# Fitting a nanobody to the helices of an Hpt domain

A helical surface that mixes charged side chains with exposed leucines poses an awkward chemical problem. A binder has to cover the greasy patches without stranding the neighbouring charges away from water. That was the task for a nanobody against an Hpt domain-containing protein from Thalassomonas. Every structure here was computed, and every effect on binding came from a prediction model's assessment of the interface, with nothing measured.

The target sequence was: MLDLYMQQSRLYLDEISAAVTEDSQDKWQDRCHKMKGAAGSIGLKQLHAKLVVAEKFTEGQNQKRQLLTEILALNDSAVAAFKSWLEQL

The starting nanobody was: QVQLQESGGGLVQAGGSLRLSCKASGITAKKYIMTWYRQAPGKERELVALILRAGFTYTVDSVKGRFTISRDNVQNTVYLEMNNLKPEDTAVYYCNAEDGYSGKEYWGQGTQVTVSS

A model of the two together, with the target as the first chain:
């Protein structure tokens, strides 16, 4: 489950970054929505909440780059926490 | 056949700088998510920095402002510029290429970075 999430989230993050470069609101929303669903399905609540906000975000490219940086950081820490929790079982 | 070859490691004094290179062959690096990892003795391998296919970069907080990842599409090479090096940066540094769609990963053999006090 975590391995599938890591693969899917890397793909979605990569496509979200392409949406910023292309200045495509439709692609941004679609890929944020998909990543939101993936994060929600494995219980990453803080990341899911961040993606709810990100999906509806309509500001410019610079603001979206900053938001993407925040999502990447939060995803990295969420995955690390999940791995640590699994190792304790 | 795919190969990632890291270079540029070595021994450096604290405060010094190094530039690591990851030369890709058998793949086009810009079509992959390229990541630098490091592993210190007795520790788990950890992500340091990545560059996405569209060129967006991410660097972990512990090295932010000191390390910079970049990609040269002509040379098919990914770099990690490391400045203001600290003893805690001592590790083997690995280059990774990931096909985000299939999940296929390729790893280099690693290059040792040693930062002395």
């Amino acid at each position: 489950m975590l391995d599938l999430y890591m693969q899917q989230s890397r793909l979605y993050l990569d496509e979200i970054s392409a949406a910023v470069t292309e200045d495509s609101q439709d692609k941004w929303q679609d890929r944020c929505h998909k990543m939101k669903g993936a994060a929600g399905s494995i219980g990453l609540k803080q990341l899911h909440a961040k993606l709810v906000v990100a999906e509806k975000f309509t500001e410019g490219q610079n603001q979206k780059r900053q938001l993407l940086t925040e999502i990447l950081a939060l995803n990295d820490s969420a995955v690390a926490a999940f791995k640590s929790w699994l190792e304790q079982l | 056949q795919v190969q990632l070859q890291e270079s540029g490691g070595g021994l450096v004094q604290a405060g010094g700088s190094l530039r690591l290179s990851c030369k890709a062959s058998g793949i086009t690096a810009k079509k992959y998510i390229m990541t630098w990892y490091r592993q210190a003795p007795g520790k788990e391998r950890e992500l340091v920095a990545l560059i996405l296919r569209a060129g967006f970069t991410y660097t972990v907080d512990s090295v932010k402002g000191r390390f910079t990842i970049s990609r040269d599409n002509v040379q098919n090479t990914v770099y990690l510029e490391m400045n203001n090096l600290k003893p805690e940066d001592t590790a083997v540094y690995y280059c990774n290429a990931e096909d985000g769609y299939s999940g296929k990963e390729y790893w280099g053999q690693g290059t040792q970075v040693t930062v002395s006090s």

Residues were numbered sequentially along each chain, without an antibody numbering scheme. Each mutant was compared with the template, meaning the best design up to that point.

## CDR2 and the edge of CDR3

We began with Y58R, in CDR2, where the binder's Tyr58 lay against the target's Leu72 and Ala73. The change was expected to hurt badly, and the model could not place the mutant with confidence. A flexible, charged side chain was probably a poor cover for that nonpolar patch.

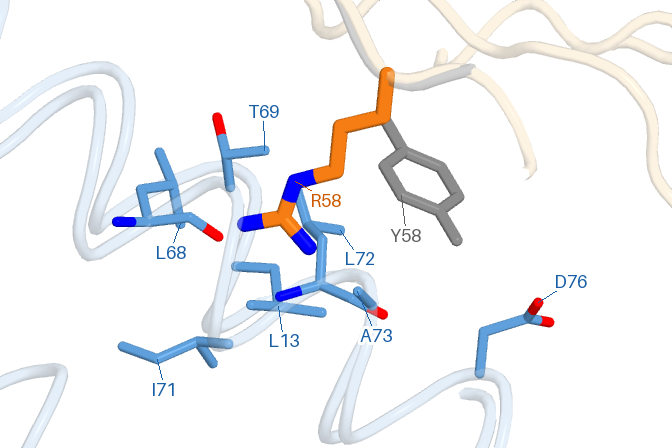
Y58R overlaid on the template's pose near target Leu72, Ala73 and Asp76, with the old side chain gray, the new one orange and target residues blue. The close-ups each come from a single predicted structure, whose polar contacts are dashed; the text counts only contacts that most of the models share.

F56E replaced a CDR2 ring that rested on the target's Ser17, Arg65, Leu68, Thr69 and Leu72. This too was expected to hurt greatly, and no reliable pose emerged. Even with Arg65 nearby, burying a carboxylate against leucines was likely too costly.

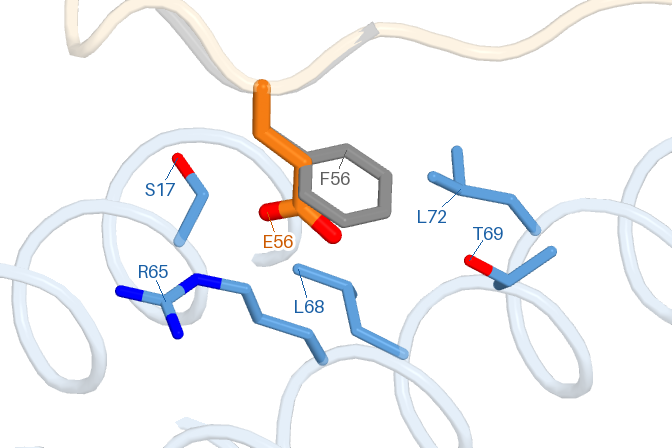
F56E overlaid on the template's pose, with target Ser17, Arg65, Leu68, Thr69 and Leu72.

R53N changed a CDR2 arginine that held the target's Asp14 through packing, a salt bridge and a backbone hydrogen bond. The mutant was expected to suffer heavily. Its placement was uncertain, plausibly because short, neutral asparagine could not replace the ion pair.

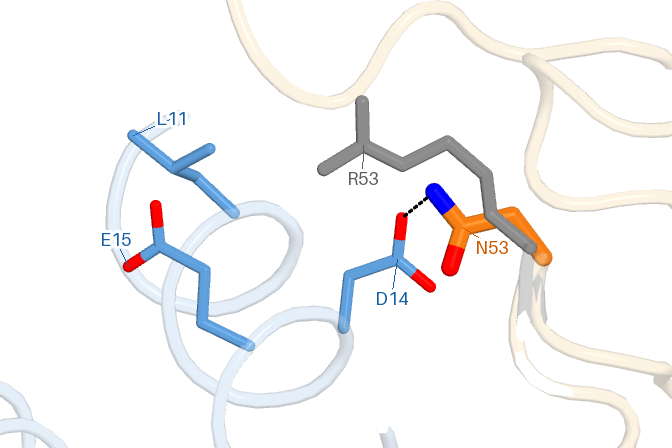
R53N beside target Leu11, Asp14 and Glu15.

In CDR3, S102T altered a serine that only grazed the target's Gln7. It was expected to make little difference. Threonine grazed Gln7 in the same way, its extra methyl apparently finding nothing to do, and the starting design remained the template.

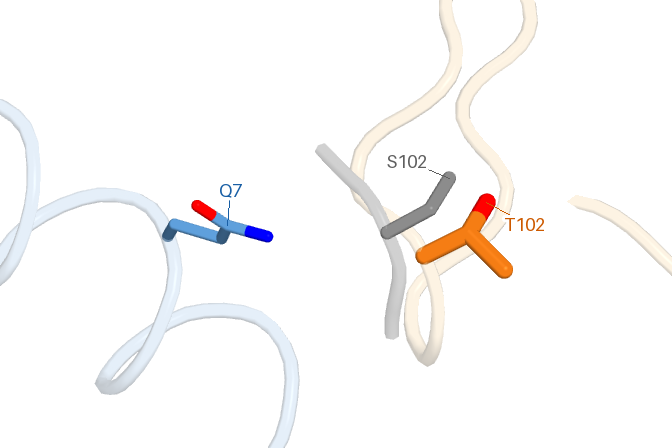
S102T beside target Gln7.

Y58H put a different ring in place of the tyrosine on the target's Leu72 and Ala73. This change was expected to help greatly, and it became the template. Histidine kept both contacts and added the target's Asp76. Nearby packing shifted, and the binder's Gly103 gained a backbone hydrogen bond to the target's Gln7. A compact ring with polar nitrogens seemed well suited to a spot where a leucine met an acid.

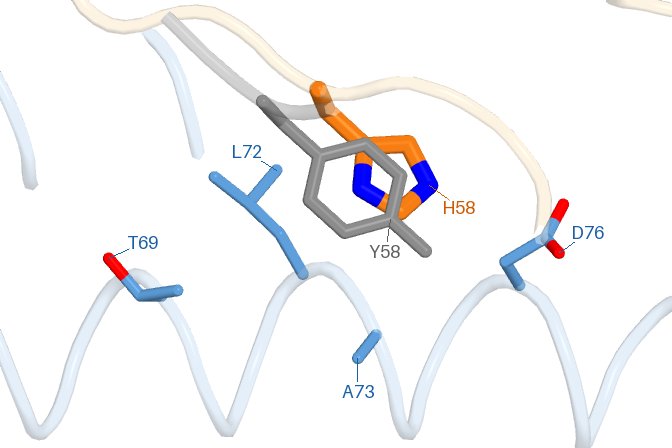
Y58H among target Thr69, Leu72, Ala73 and Asp76.

R53N was then tried on the new template, where Arg53 still held the target's Asp14. Once more it was expected to hurt severely, leaving no trustworthy pose. Histidine at 58 evidently could not make up for the missing arginine.

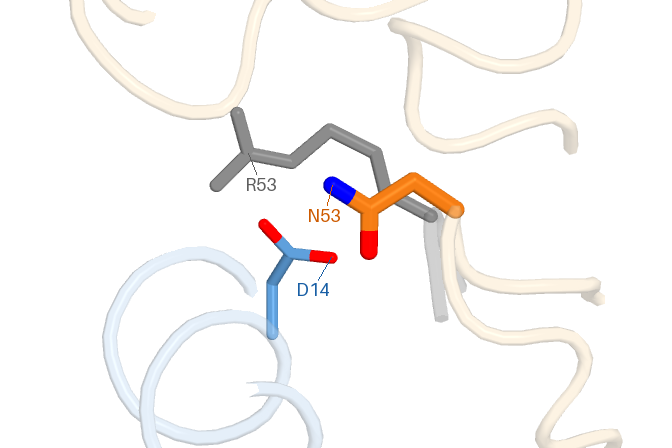
R53N overlaid on the template's pose at target Asp14.

## CDR3 and CDR1 around the target's Arg10

E105D shortened a CDR3 glutamate that, in this template, just brushed the target's Gln7 and Arg10. Predicted binding was about unchanged, and the template stayed. Aspartate made no lasting contact, and CDR1 and CDR2 traded some packing. There had presumably been little at position 105 to lose.

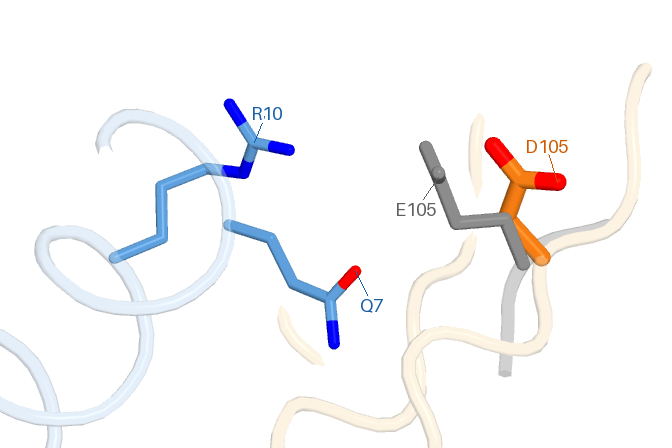
E105D near target Gln7 and Arg10.

E98L exchanged a CDR3 glutamate, salt-bridged to the target's Arg10, for a hydrocarbon side chain. It was expected to help a great deal, giving a new template with Y58H/E98L. Leucine packed against the target's Gln7, Arg10 and Leu11, while the binder's Asn96 picked up a hydrogen bond to Arg10. Arginine has a nonpolar stem as well as a charged tip. Covering that stem and Leu11, while other residues served the tip, was apparently worth more than the original ion pair.

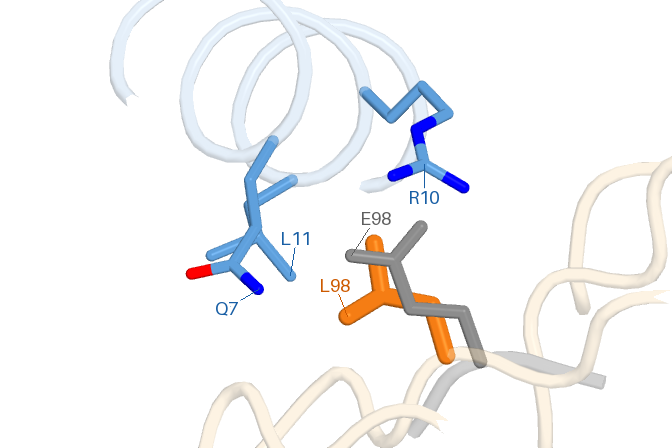
E98L against target Gln7, Arg10 and Leu11.

In CDR1, I33R changed an isoleucine that sat on the target's Leu11 and Asp14. A large loss of binding was expected, and the model found no convincing pose. Although arginine might have paired with Asp14, it probably spoiled the nonpolar packing and brought positive charge too near the target's Arg10.

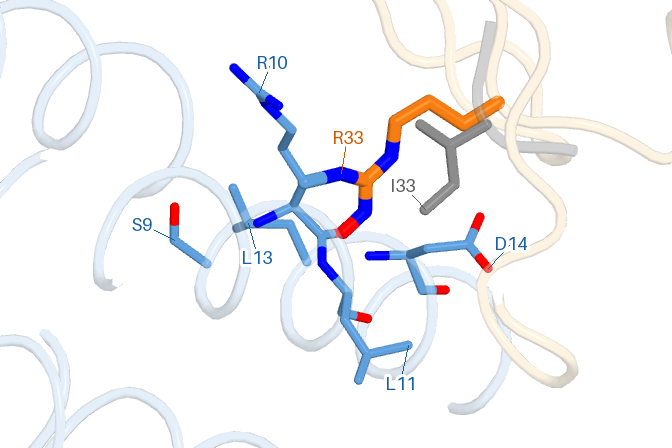
I33R near target Arg10, Leu11 and Asp14.

## CDR2 beside the target's Ser17 and Asp76

A54G removed a methyl group that lightly touched the target's Asp14, Ser17, Ala18 and Thr21. The change was expected to hurt. Glycine held no stable contact, and it may also have loosened the loop next to the binder's Arg53.

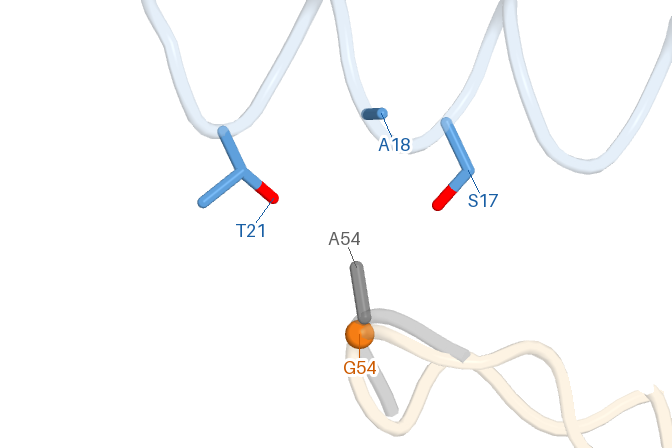
A54G near target Ser17, Ala18 and Thr21.

H58N replaced the histidine, which in this template packed on the target's Leu72 and Asp76 and also hydrogen-bonded to Asp76. This was expected to hurt considerably. Asparagine kept Leu72 but lost Asp76, suggesting that the smaller amide spanned the two less well.

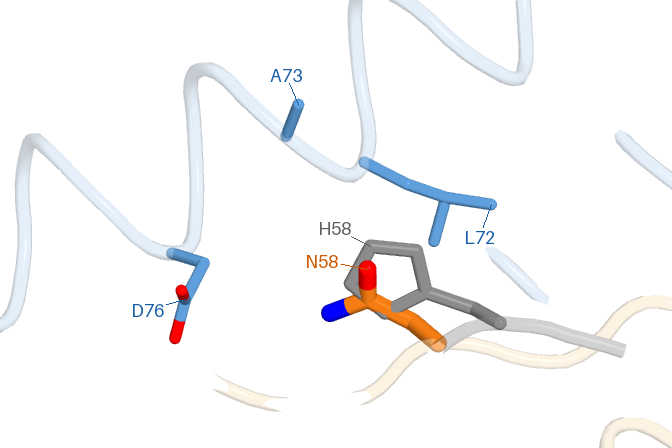
H58N beside target Leu72, Ala73 and Asp76.

A54S added a hydroxyl to the alanine that hovered over the target's Asp14, Ser17, Ala18 and Thr21. It was expected to help, and the template became A54S/Y58H/E98L. The new serine packed against Ser17 and hydrogen-bonded to it, which likely turned a glancing touch into a useful contact with little added bulk.

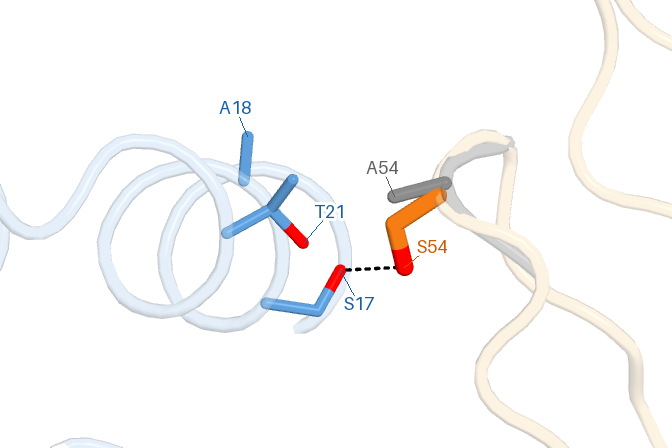
A54S beside target Ser17, Ala18 and Thr21.

## The target's Gln7 to Asp14 stretch, and Asp76

R53G stripped away the side chain that formed the salt bridge with the target's Asp14. The expected harm was large, and the binder could not be positioned confidently. Glycine could in principle still make the backbone hydrogen bond, so the result suggested that the side chain itself mattered.

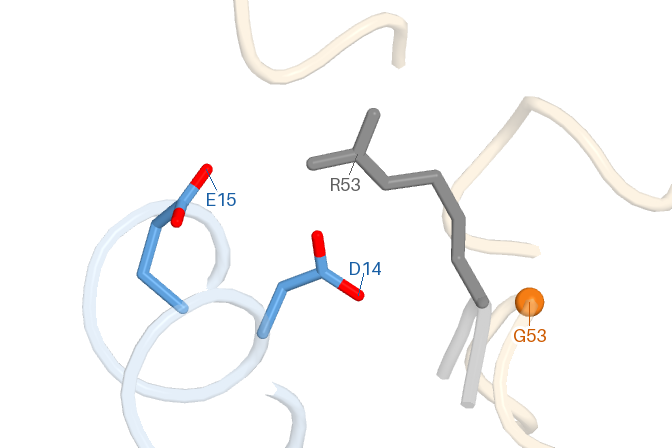
R53G overlaid on the template's pose near target Asp14 and Glu15.

L98W enlarged the leucine lying on the target's Gln7, Arg10 and Leu11. It was expected to hurt sharply. Tryptophan touched the same residues, but the binder shifted. Its Ile33 came off Leu11, and the hydrogen bonds from Asn96 to Arg10 and from Gly103 to Gln7 disappeared. The indole was probably too big to fit without displacing its neighbours.

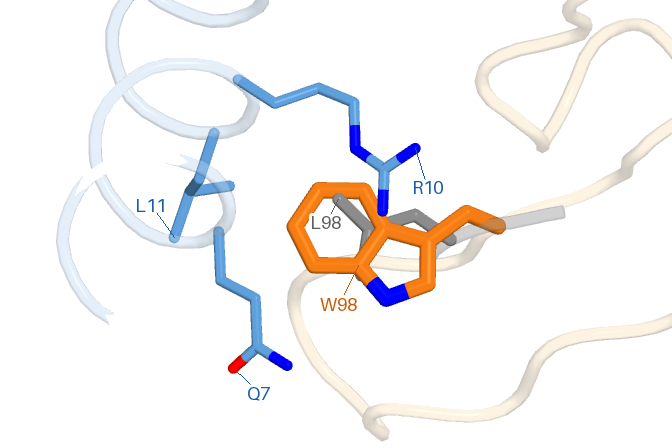
L98W against target Gln7, Arg10 and Leu11.

R53Y offered a ring and a hydroxyl in place of the arginine paired with the target's Asp14. This was also expected to hurt badly, with no dependable pose. Since asparagine, glycine and tyrosine differed widely in size, their shared lack of positive charge was the simplest explanation.

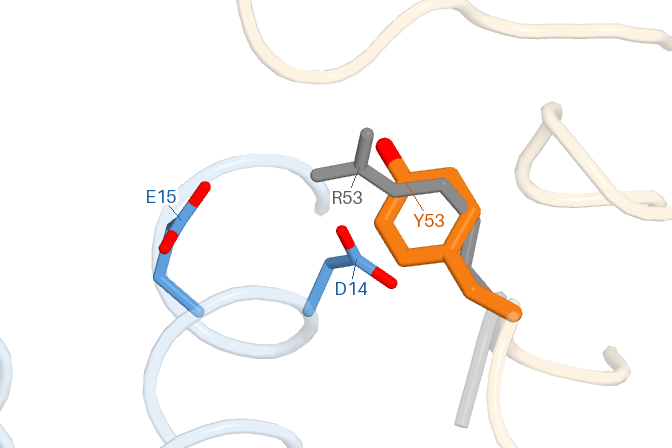
R53Y overlaid on the template's pose near target Asp14 and Glu15.

E105K reversed the charge of a glutamate that, in the current template, hydrogen-bonded to the target's Gln7 and formed a salt bridge with Arg10. A steep drop in binding was expected. Lysine scarcely reached either residue, although the binder's Thr35 gained a hydrogen bond to Arg10. Unlike the earlier aspartate, lysine put like charges together, and it did so after the glutamate had acquired real contacts to lose.

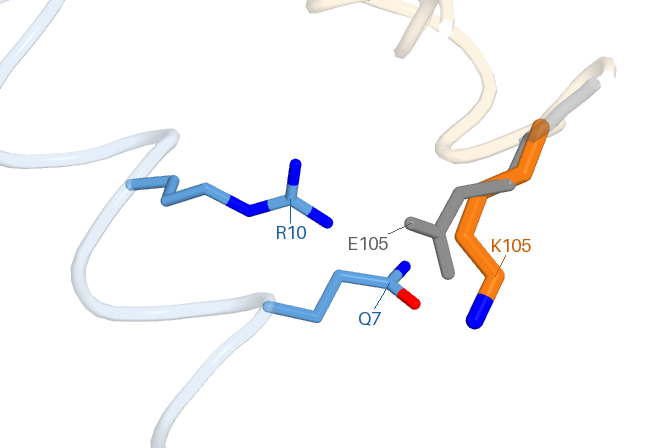
E105K near target Gln7 and Arg10.

H58N was revisited with Ser54 in place, the histidine still touching the target's Leu72 and hydrogen-bonding to Asp76. It was expected to hurt, though less than before. This time asparagine preserved both interactions, so the contacts did not explain the loss. The ring's shape may have mattered beyond the hydrogen bond.

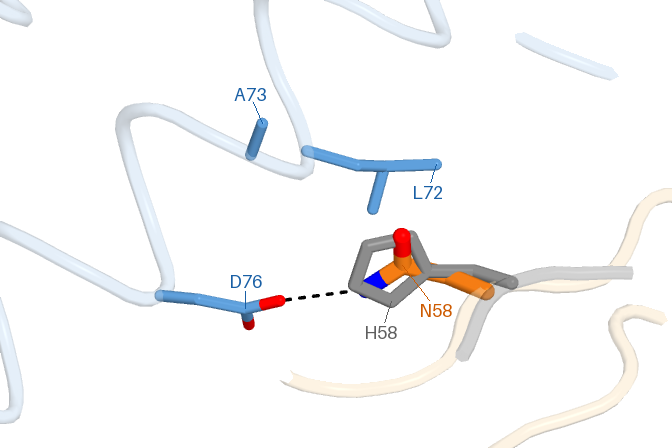
H58N with target Leu72, Ala73 and Asp76.

## What the target asked of a binder

The best design carried A54S/Y58H/E98L. It had a confidently modelled interface and was expected to bind far better than the starting nanobody.

Its sequence was: QVQLQESGGGLVQAGGSLRLSCKASGITAKKYIMTWYRQAPGKERELVALILRSGFTHTVDSVKGRFTISRDNVQNTVYLEMNNLKPEDTAVYYCNALDGYSGKEYWGQGTQVTVSS

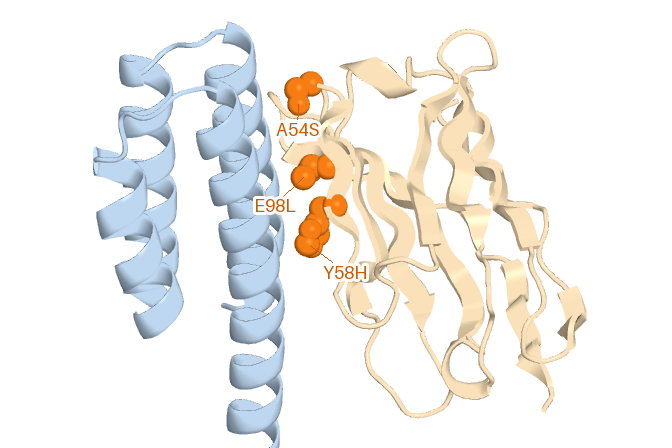
The whole final complex, with the target pale blue, the binder pale orange and side chains that differ from the start as orange spheres.

Around the target's Asp14 and Ser17, the predictions favored arginine at binder position 53 for the salt bridge and serine at 54 for a short hydrogen bond. Over Leu68, Thr69 and Leu72, they favored keeping the nonpolar ring of Phe56, with His58 linking Leu72 to Asp76.

Around the target's Gln7, Arg10 and Leu11, they favored medium-sized hydrophobic side chains, the binder's Ile33 and Leu98. Its Tyr37, Asn96 and Glu105 supplied polar partners for Arg10, while position 102 was indifferent between serine and threonine.

The predictions argued against charges on the nonpolar patches at 33, 56 and 58, against losing the positive charge at 53, and against introducing one at 105. They also disfavored glycine at 54, asparagine at 58 and a side chain as bulky as tryptophan at 98.